Scientist: The target is the protein component of ribonuclease P from Candidatus Nealsonbacteria. Where does the nanobody sit on it?

Colleague: On a mostly helical surface and the adjoining C-terminal tail. All structures and effects on binding here are computed estimates, and none has been tested by experiment.

Scientist: The target sequence is: MLPKINRLKKKKDFEHVLKQGRGLKDGFLSLKFAQNGRDSTRFGFVVGRKVSSKAVIRNKIKRRLRELARVRLGEIKKGFDVVVVAGKGAGVENKEATATIFNHLIIKLLN

The starting nanobody is: DVQLQASGGGSVQAGGSLRLSCVASQNNTSGYLMGWYRQVPGSQRERVALIHYDITKYAGSVEGRFTISRDNAKNSIYLQMNNLKPEDSAVYYCRAMDIRPYWGQGTQVTVSS

Folding the sequences together gives this model.
């Protein structure tokens, strides 16, 4: 589970990253990120309706992305707000492809 | 499950070179985030180098001296360590990560003055 200090929750903080942040994209994932002035990096997750119209499914995918971030957390640069955006193709059956794509994107944010 | 076998450690004088190897049991780790980490007793394990496809990343303390590479046909990664310093002495571990991390056993590197 992602620690509370590493969770991006407020709507205004999501909007700031999405509007002002830098973007990286690979396949069905995008990262948007901006410096936050804190000692920790925070993650937010957006799973679009194109992935599934069912909220239960979108929440499962969100939990998968959260776990991918959690496992790598100790190696990620401090002081960023990061929003992970999943699009069509991020379905539950694409677990390994999701991890591969996440690896490709996140390597740019590692220490 | 991925099993990793690291080898190539040893003792060398400062300024010398060593090459570490890590072989993965799974046939295809090309999508994995592969890397080398090291640990001195009493400290946390620290990242040395990462490779994902053609993208590499190095700790600042080893950049210019160490080179990570991989051979997909042998399902292996390597760490060429040149101009070794006493500060490089540690147990070196390889790691493969897809959904979760998999760790190899360590191989000891000892650099004497």
């Amino acid at each position: 589970m992602l620690p509370k200090i590493n969770r991006l929750k407020k709507k205004k903080d999501f909007e700031h990253v999405l509007k002002q942040g830098r973007g990286l994209k690979d396949g069905f994932l995008s990262l948007k990120f901006a410096q936050n002035g804190r000692d920790s990096t925070r993650f937010g997750f957006v799973v679009g309706r194109k992935v599934s119209s069912k909220a239960v499914i979108r929440n499962k995918i969100k939990r998968r992305l959260r776990e991918l971030a959690r496992v790598r957390l100790g190696e990620i640069k401090k002081g960023f707000d990061v929003v992970v955006v999943a699009g069509k193709g991020a379905g539950v059956e694409n677990k390994e492809a999701t991890a591969t794509i996440f690896n490709h994107l996140i390597i740019k944010l590692l220490n | 499950d991925v099993q990793l076998q690291a080898s190539g450690g040893g003792s060398v004088q400062a300024g010398g070179s060593l090459r570490l190897s890590c072989v993965a049991s799974q046939n295809n780790t090309s999508g994995y985030l592969m890397g080398w980490y090291r640990q001195v007793p009493g400290s946390q394990r620290e990242r040395v180098a990462l490779i994902h496809y053609d993208i590499t990343k190095y700790a600042g303390s080893v950049e210019g001296r160490f080179t990570i590479s991989r051979d997909n046909a042998k399902n292996s990664i390597y760490l060429q360590m040149n101009n070794l310093k006493p500060e490089d002495s540690a147990v070196y571990y390889c790691r493969a990560m897809d959904i979760r991390p998999y760790w190899g056993q360590g191989t000891q590197v000892t650099v004497s003055s």

How are the swaps judged?

Colleague: Each step is compared with the incumbent, the best design so far. Numbering runs sequentially along each chain and follows no antibody scheme.

Scientist: The first swap is R to I at position 95, in the binder's CDR3. The arginine forms a salt bridge with target E75. What happens?

Colleague: The variant underperforms badly in silico. I95 has no lasting contact with the target, and the likely cost is the lost charge pair, which a hydrocarbon side chain cannot replace.

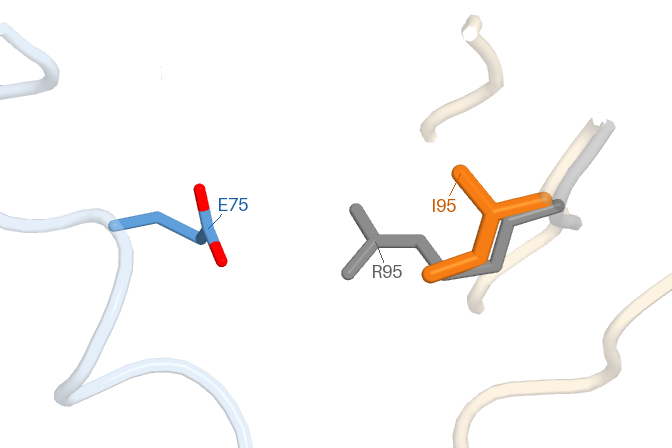
R to I at position 95 beside target E75, with the old side chain gray, the new one orange and target residues blue. Dashes in these pictures mark polar contacts in a single prediction; the text goes by what most predictions agree on, which may be fewer bonds.

Scientist: In CDR1, L33 rests against target N103 and I107. What about L to Q at position 33?

Colleague: The predicted effect is strongly negative. No reliable pose emerges, so the new contacts are unknown. A polar amide may be a poor substitute for leucine against the nonpolar I107.

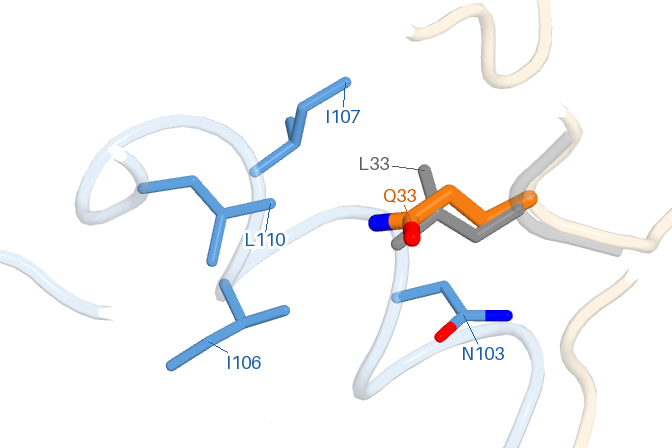
L to Q at position 33, overlaid on the earlier pose with target N103, I106, I107 and L110.

Scientist: Also in CDR1, the backbone of G31 hydrogen-bonds to target N103. How does G to V at position 31 fare?

Colleague: It is inferior by the score. Valine only grazes target T100, and the bond to N103 is gone. Its branched side chain may disfavor a backbone shape that glycine adopts easily.

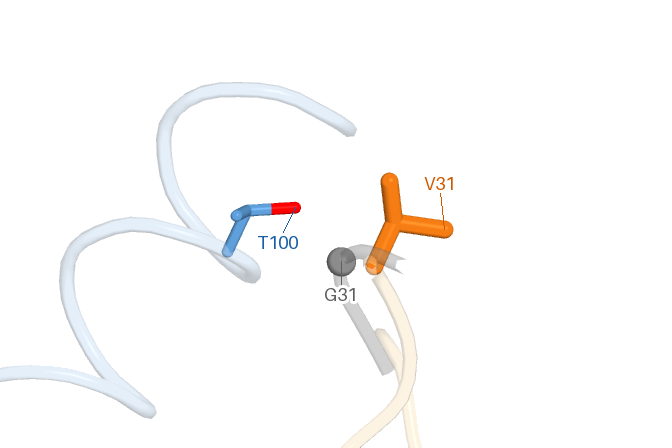
G to V at position 31, with target T100.

Scientist: Next is P to K at position 101, where the CDR3 proline just brushes target V71.

Colleague: That is computed to be highly unfavorable. The complex cannot be placed with confidence, and so faint an original contact hardly explains the drop. Proline's rigid ring may help shape the loop.

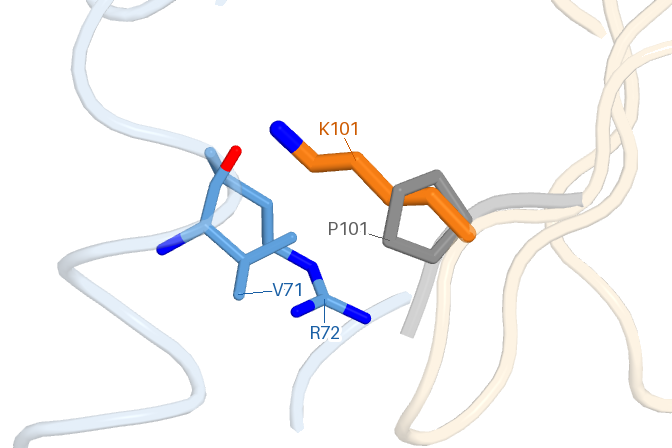
P to K at position 101, overlaid on the earlier pose with target V71 and R72.

Scientist: And T to V at position 29? That CDR1 threonine has no consistent contact with the target.

Colleague: The predicted effect is neutral, so the incumbent stays. Valine finds no partner either, and trading a hydroxyl for a methyl away from the interface probably matters little.

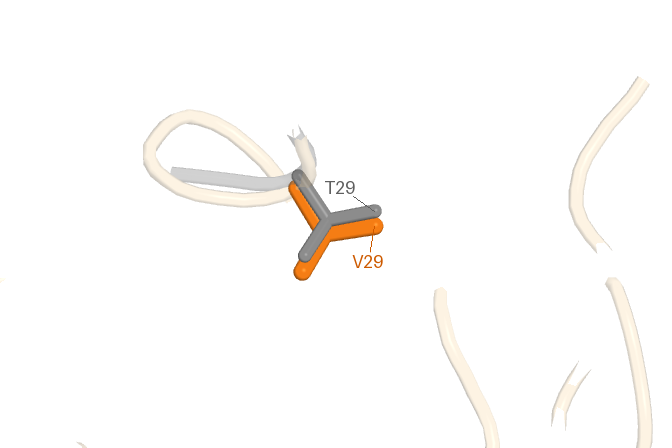
T to V at position 29, with no target residue close enough to draw.

Scientist: What does R to N at position 95 do, replacing the arginine that pairs with target E75?

Colleague: It underperforms by a wide margin in silico. N95 hydrogen-bonds to target R72 instead, as does binder Y37. Other contacts shift too, with binder H52 trading target N103 for I107. The new hydrogen bonds apparently cannot make up for the salt bridge.

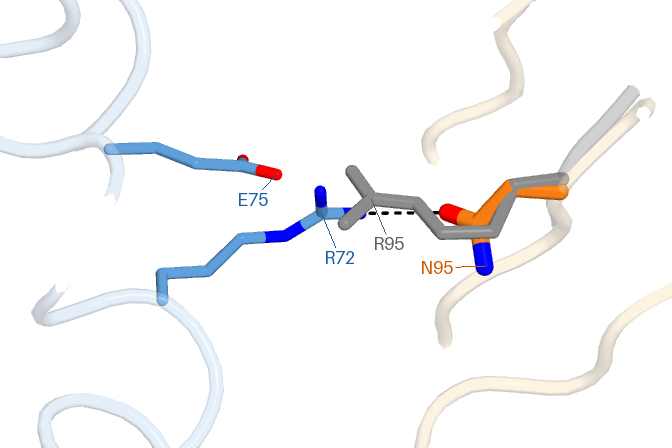
R to N at position 95, with target R72 and E75.

Scientist: Then comes L to V at position 33, shortening the side chain that lies against target N103 and I107.

Colleague: The result is far inferior by the score, and its pose is uncertain. Valine is nonpolar too, so hydrophobicity alone seems insufficient. Leucine's reach and shape may matter.

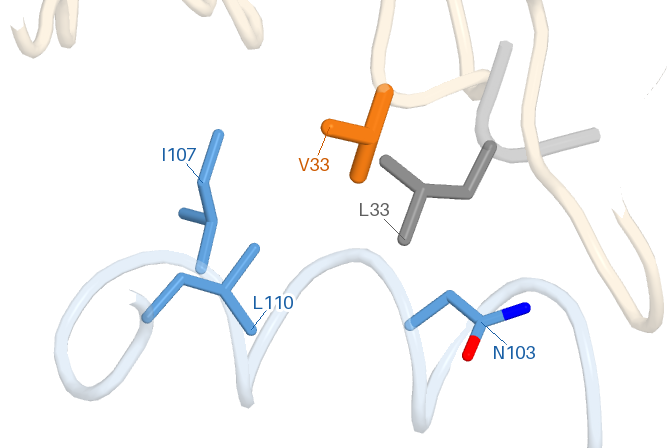
L to V at position 33, with target N103, I107 and L110.

Scientist: How about R to L at position 95, again in place of the salt bridge to target E75?

Colleague: The predicted effect is sharply negative, with no dependable pose to inspect. Isoleucine, asparagine and leucine all lack arginine's charge and length, which suggests the position needs a cation that reaches E75.

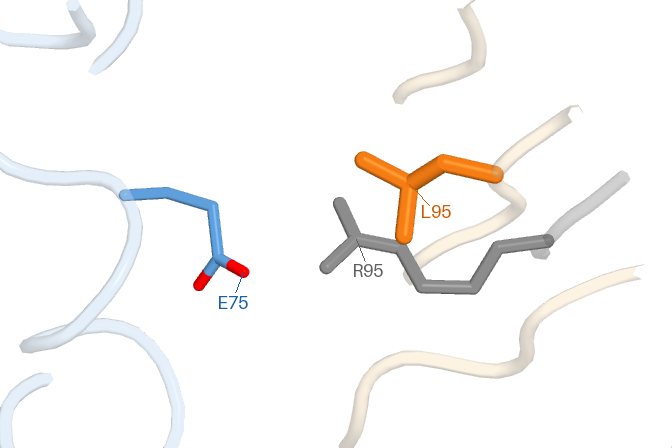
R to L at position 95, with target E75.

Scientist: G to Y at position 31 adds a ring where the binder's backbone bonds to target N103. What follows?

Colleague: It is computed to be very unfavorable. Tyrosine leans on target E96 but loses the N103 bond, just as valine does. Added packing seems a poor trade for the backbone placement that glycine allows.

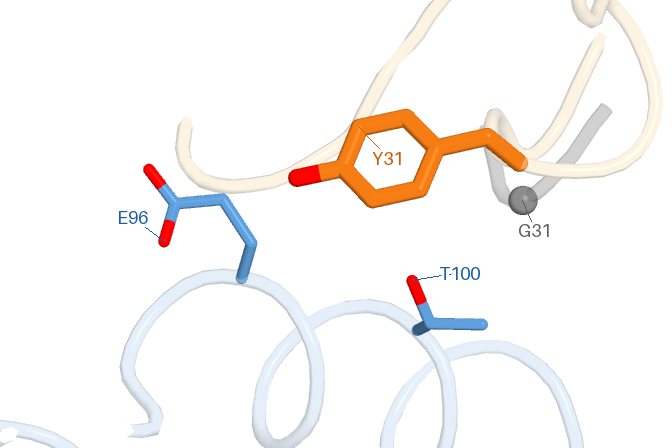
G to Y at position 31, with target E96 and T100.

Scientist: And L to Y at position 33, at the contact with target N103 and I107?

Colleague: It heavily underperforms in silico. The model settles on no trustworthy arrangement, though the ring may simply be too bulky. With polar, smaller and larger replacements all losing, a close fit for leucine is a reasonable inference.

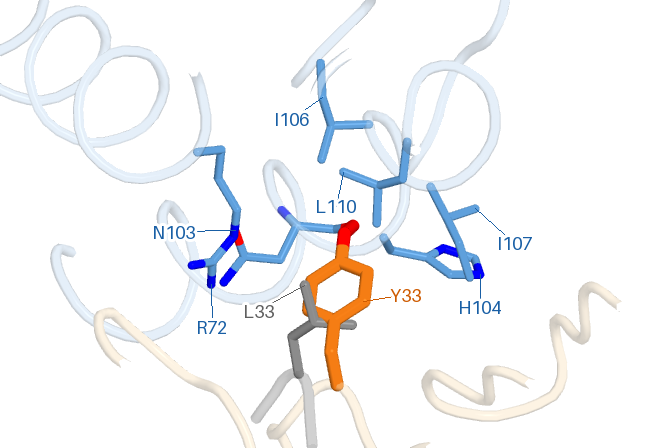
L to Y at position 33, with target R72, N103, H104, I106, I107 and L110.

Scientist: In CDR2, H52 sits against target N103 and H104. What comes of H to F at position 52?

Colleague: It outperforms the starting design in silico and becomes the incumbent. F52 keeps both contacts and adds target T100, which also gains a hydrogen bond from the backbone of binder G31. Binder L33 loses touch with target I107, and binder K57 no longer lies near the like charge of target K77. A slightly larger, nonpolar ring probably covers this helix face better.

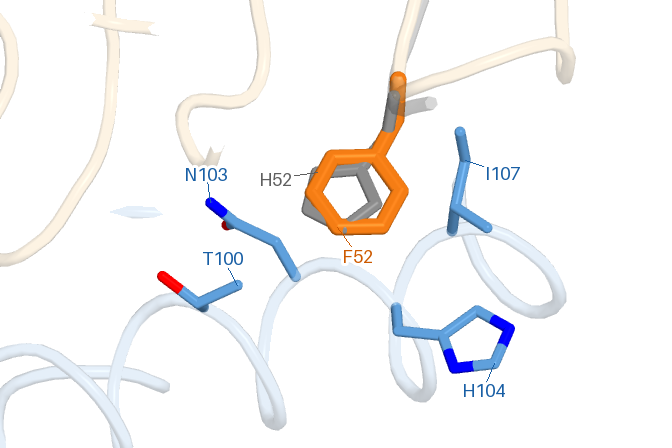
H to F at position 52, with target T100, N103, H104 and I107.

Scientist: With F52 in place, the next step is Y to H at position 32. That CDR1 tyrosine makes only glancing contact with target N103.

Colleague: It is much inferior by the score. Histidine skims N103 in the same way, while binder F52 and P101 gain packing with target I107 and V71, respectively. These contacts do not explain the loss. Tyrosine may support the binder's own loop structure.

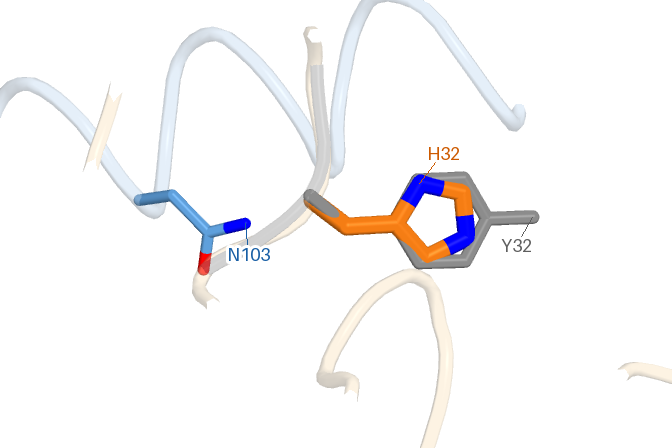
Y to H at position 32, with target N103.

Scientist: In CDR2, I55 nestles against target I107. What about I to Q at position 55?

Colleague: The predicted effect is large and negative. Glutamine still meets I107, but binder G31 loses its backbone bonds to target T100 and N103. A polar side chain probably suits that nonpolar spot less well and may shift how the binder sits.

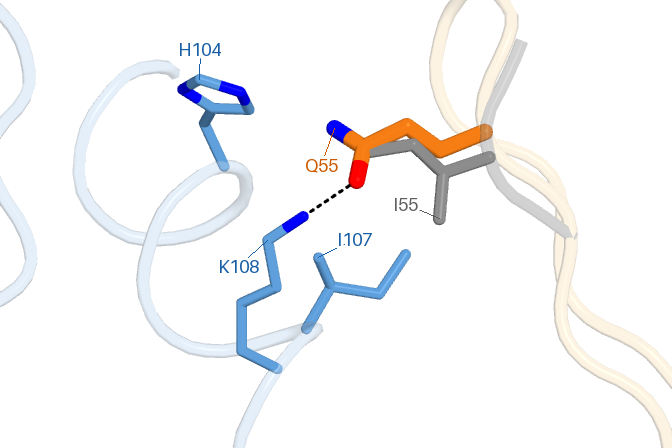
I to Q at position 55, with target H104, I107 and K108.

Scientist: D98, in CDR3, hydrogen-bonds through its backbone to target R72. How does D to H at position 98 do?

Colleague: It is computed to be favorable, so H98 joins F52 in the incumbent. The R72 bond remains. On the target, histidine also hydrogen-bonds to the backbones of E96 and T100 and to the T100 side chain, and lies against E96 and A99. Binder P101 gains packing with target V71, while binder G31 and F52 let go of T100. The ring probably helps by combining packing with hydrogen bonding, and removing a negative charge near E96 may contribute.

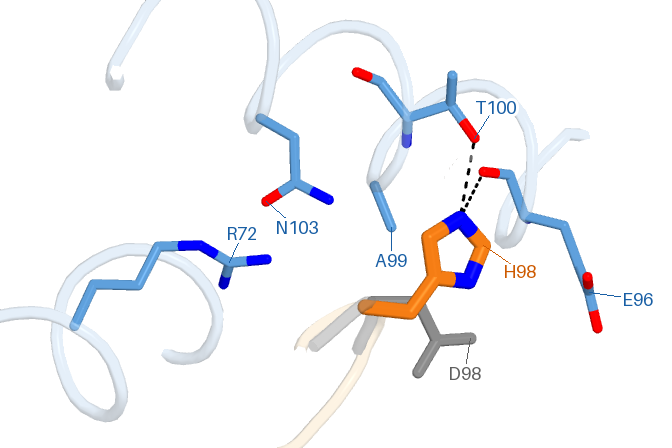
D to H at position 98, with target R72, E96, A99, T100 and N103.

Scientist: Now H to K at position 98, replacing the histidine that engages target R72, E96, A99 and T100?

Colleague: The two are about level by the score, and H98 stays. Lysine keeps the backbone bond to R72 and the A99 contact, and forms a salt bridge with E96. Binder K57 gains packing with target N111, while binder P101 loses target V71. The charge pair plausibly compensates for histidine's hydrogen bonds.

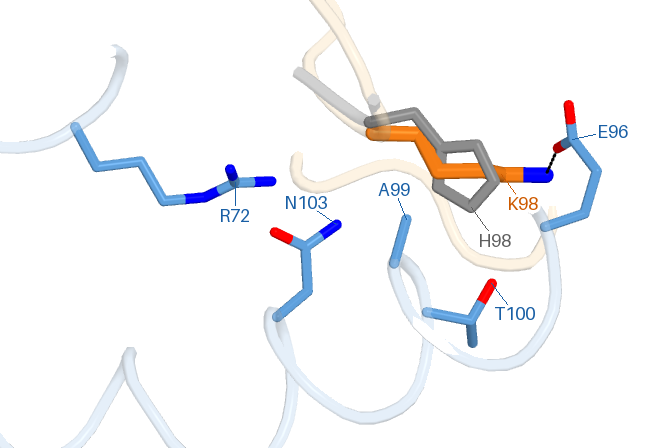
H to K at position 98, with target R72, E96, A99, T100 and N103.

Scientist: In the incumbent, P101 rests on target V71. What does P to W at position 101 do?

Colleague: It underperforms in silico. Tryptophan still touches V71, but binder M97 loses its packing with target V71 and R72, and binder K57 its bond to target L110. New contacts from binder F52 and I99 apparently do not offset that. As with lysine here, losing proline may alter the loop's shape.

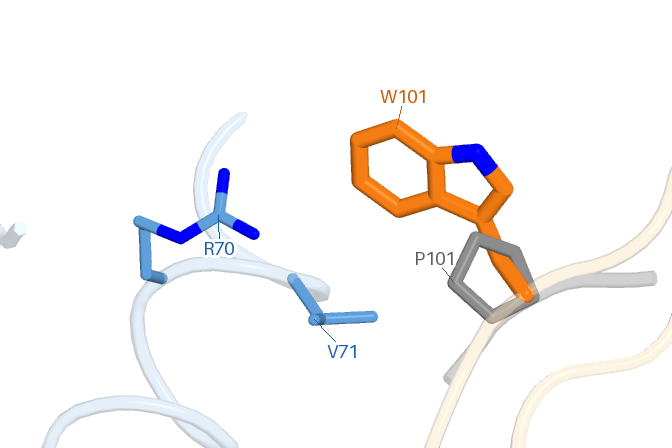
P to W at position 101, with target R70 and V71.

Scientist: What about H to V at position 98, where histidine bonds to target R72, E96 and T100 and touches A99?

Colleague: The predicted effect is negative. Only the backbone bond to R72 survives, and binder P101 parts from target V71. Unlike histidine and lysine, valine is short and nonpolar, which probably leaves it unable to engage the region around E96.

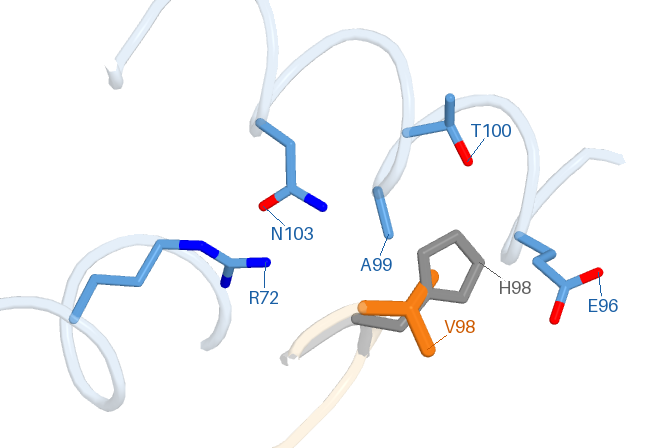
H to V at position 98, with target R72, E96, A99, T100 and N103.

Scientist: F to Y at position 52 adds a hydroxyl to the ring lying on target N103 and H104. How does that compare?

Colleague: It is computed to be roughly neutral, so F52 remains. Tyrosine keeps both contacts and adds target I107. Among other shifts, binder L33 moves from target N103 to L110, and binder K57 loses its bond to the L110 backbone. The gains and losses seem to cancel.

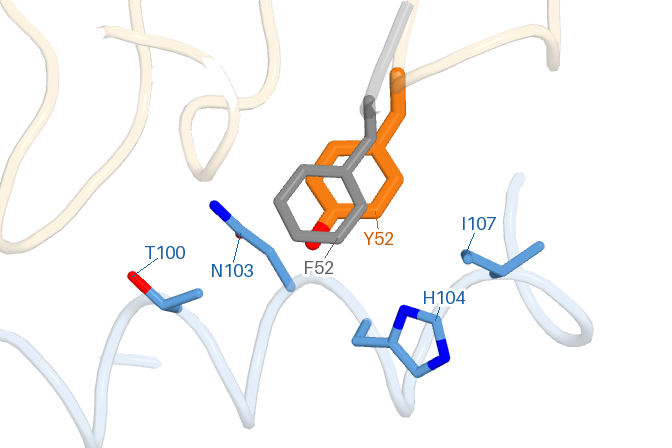
F to Y at position 52, with target T100, N103, H104 and I107.

Scientist: In CDR3, I99 lies against target K95. What happens with I to T at position 99?

Colleague: It about matches the incumbent in silico and is not carried forward. Threonine keeps the K95 contact, though binder L33 loses its packing with target N103. A smaller branched side chain appears sufficient here.

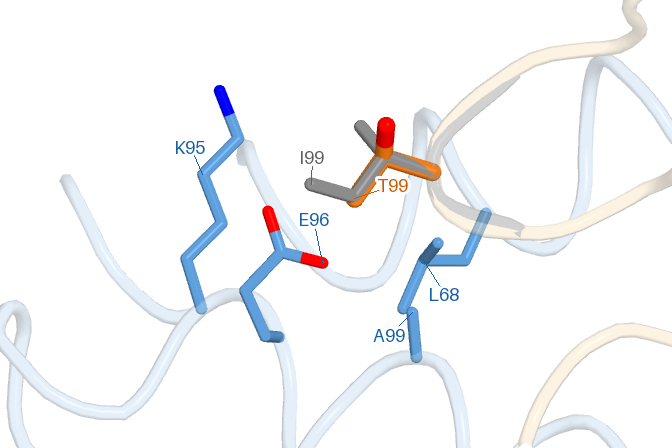
I to T at position 99, with target L68, K95, E96 and A99.

Scientist: Which design comes out best overall?

Colleague: The one with H to F at position 52 and D to H at position 98. It is far superior to the start by the score, and its interface is predicted with confidence.

Its sequence is: DVQLQASGGGSVQAGGSLRLSCVASQNNTSGYLMGWYRQVPGSQRERVALIFYDITKYAGSVEGRFTISRDNAKNSIYLQMNNLKPEDSAVYYCRAMHIRPYWGQGTQVTVSS

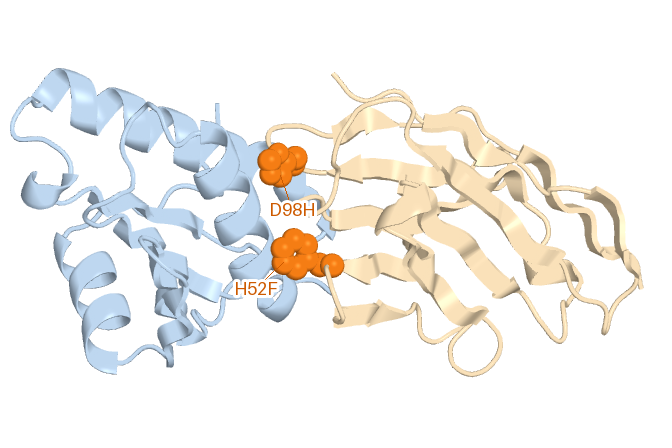
The whole final complex, with the target pale blue, the binder pale orange and the changed side chains, F52 and H98, as orange spheres.

Scientist: So what does this target want from a binder?

Colleague: The predictions favor arginine at binder position 95 to pair with target E75, which the framework's Y37 and R47 also engage in the final model. Along the target helix bearing N103, H104 and I107, they favor leucine at binder position 33, phenylalanine or tyrosine at 52, and isoleucine at 55. At 98 they favor histidine or lysine, polar side chains that can reach target E96. Binder M97 and K57 also make contacts, but no swap tests them.

Binder positions 29 and 99 tolerate the modest changes tried. The predictions argue against removing the charge at 95, resizing L33, putting glutamine at 33 or 55, or shortening 98 to valine. They also favor leaving G31, Y32 and P101 alone, since these may hold the loops in shape despite their limited contact with the target.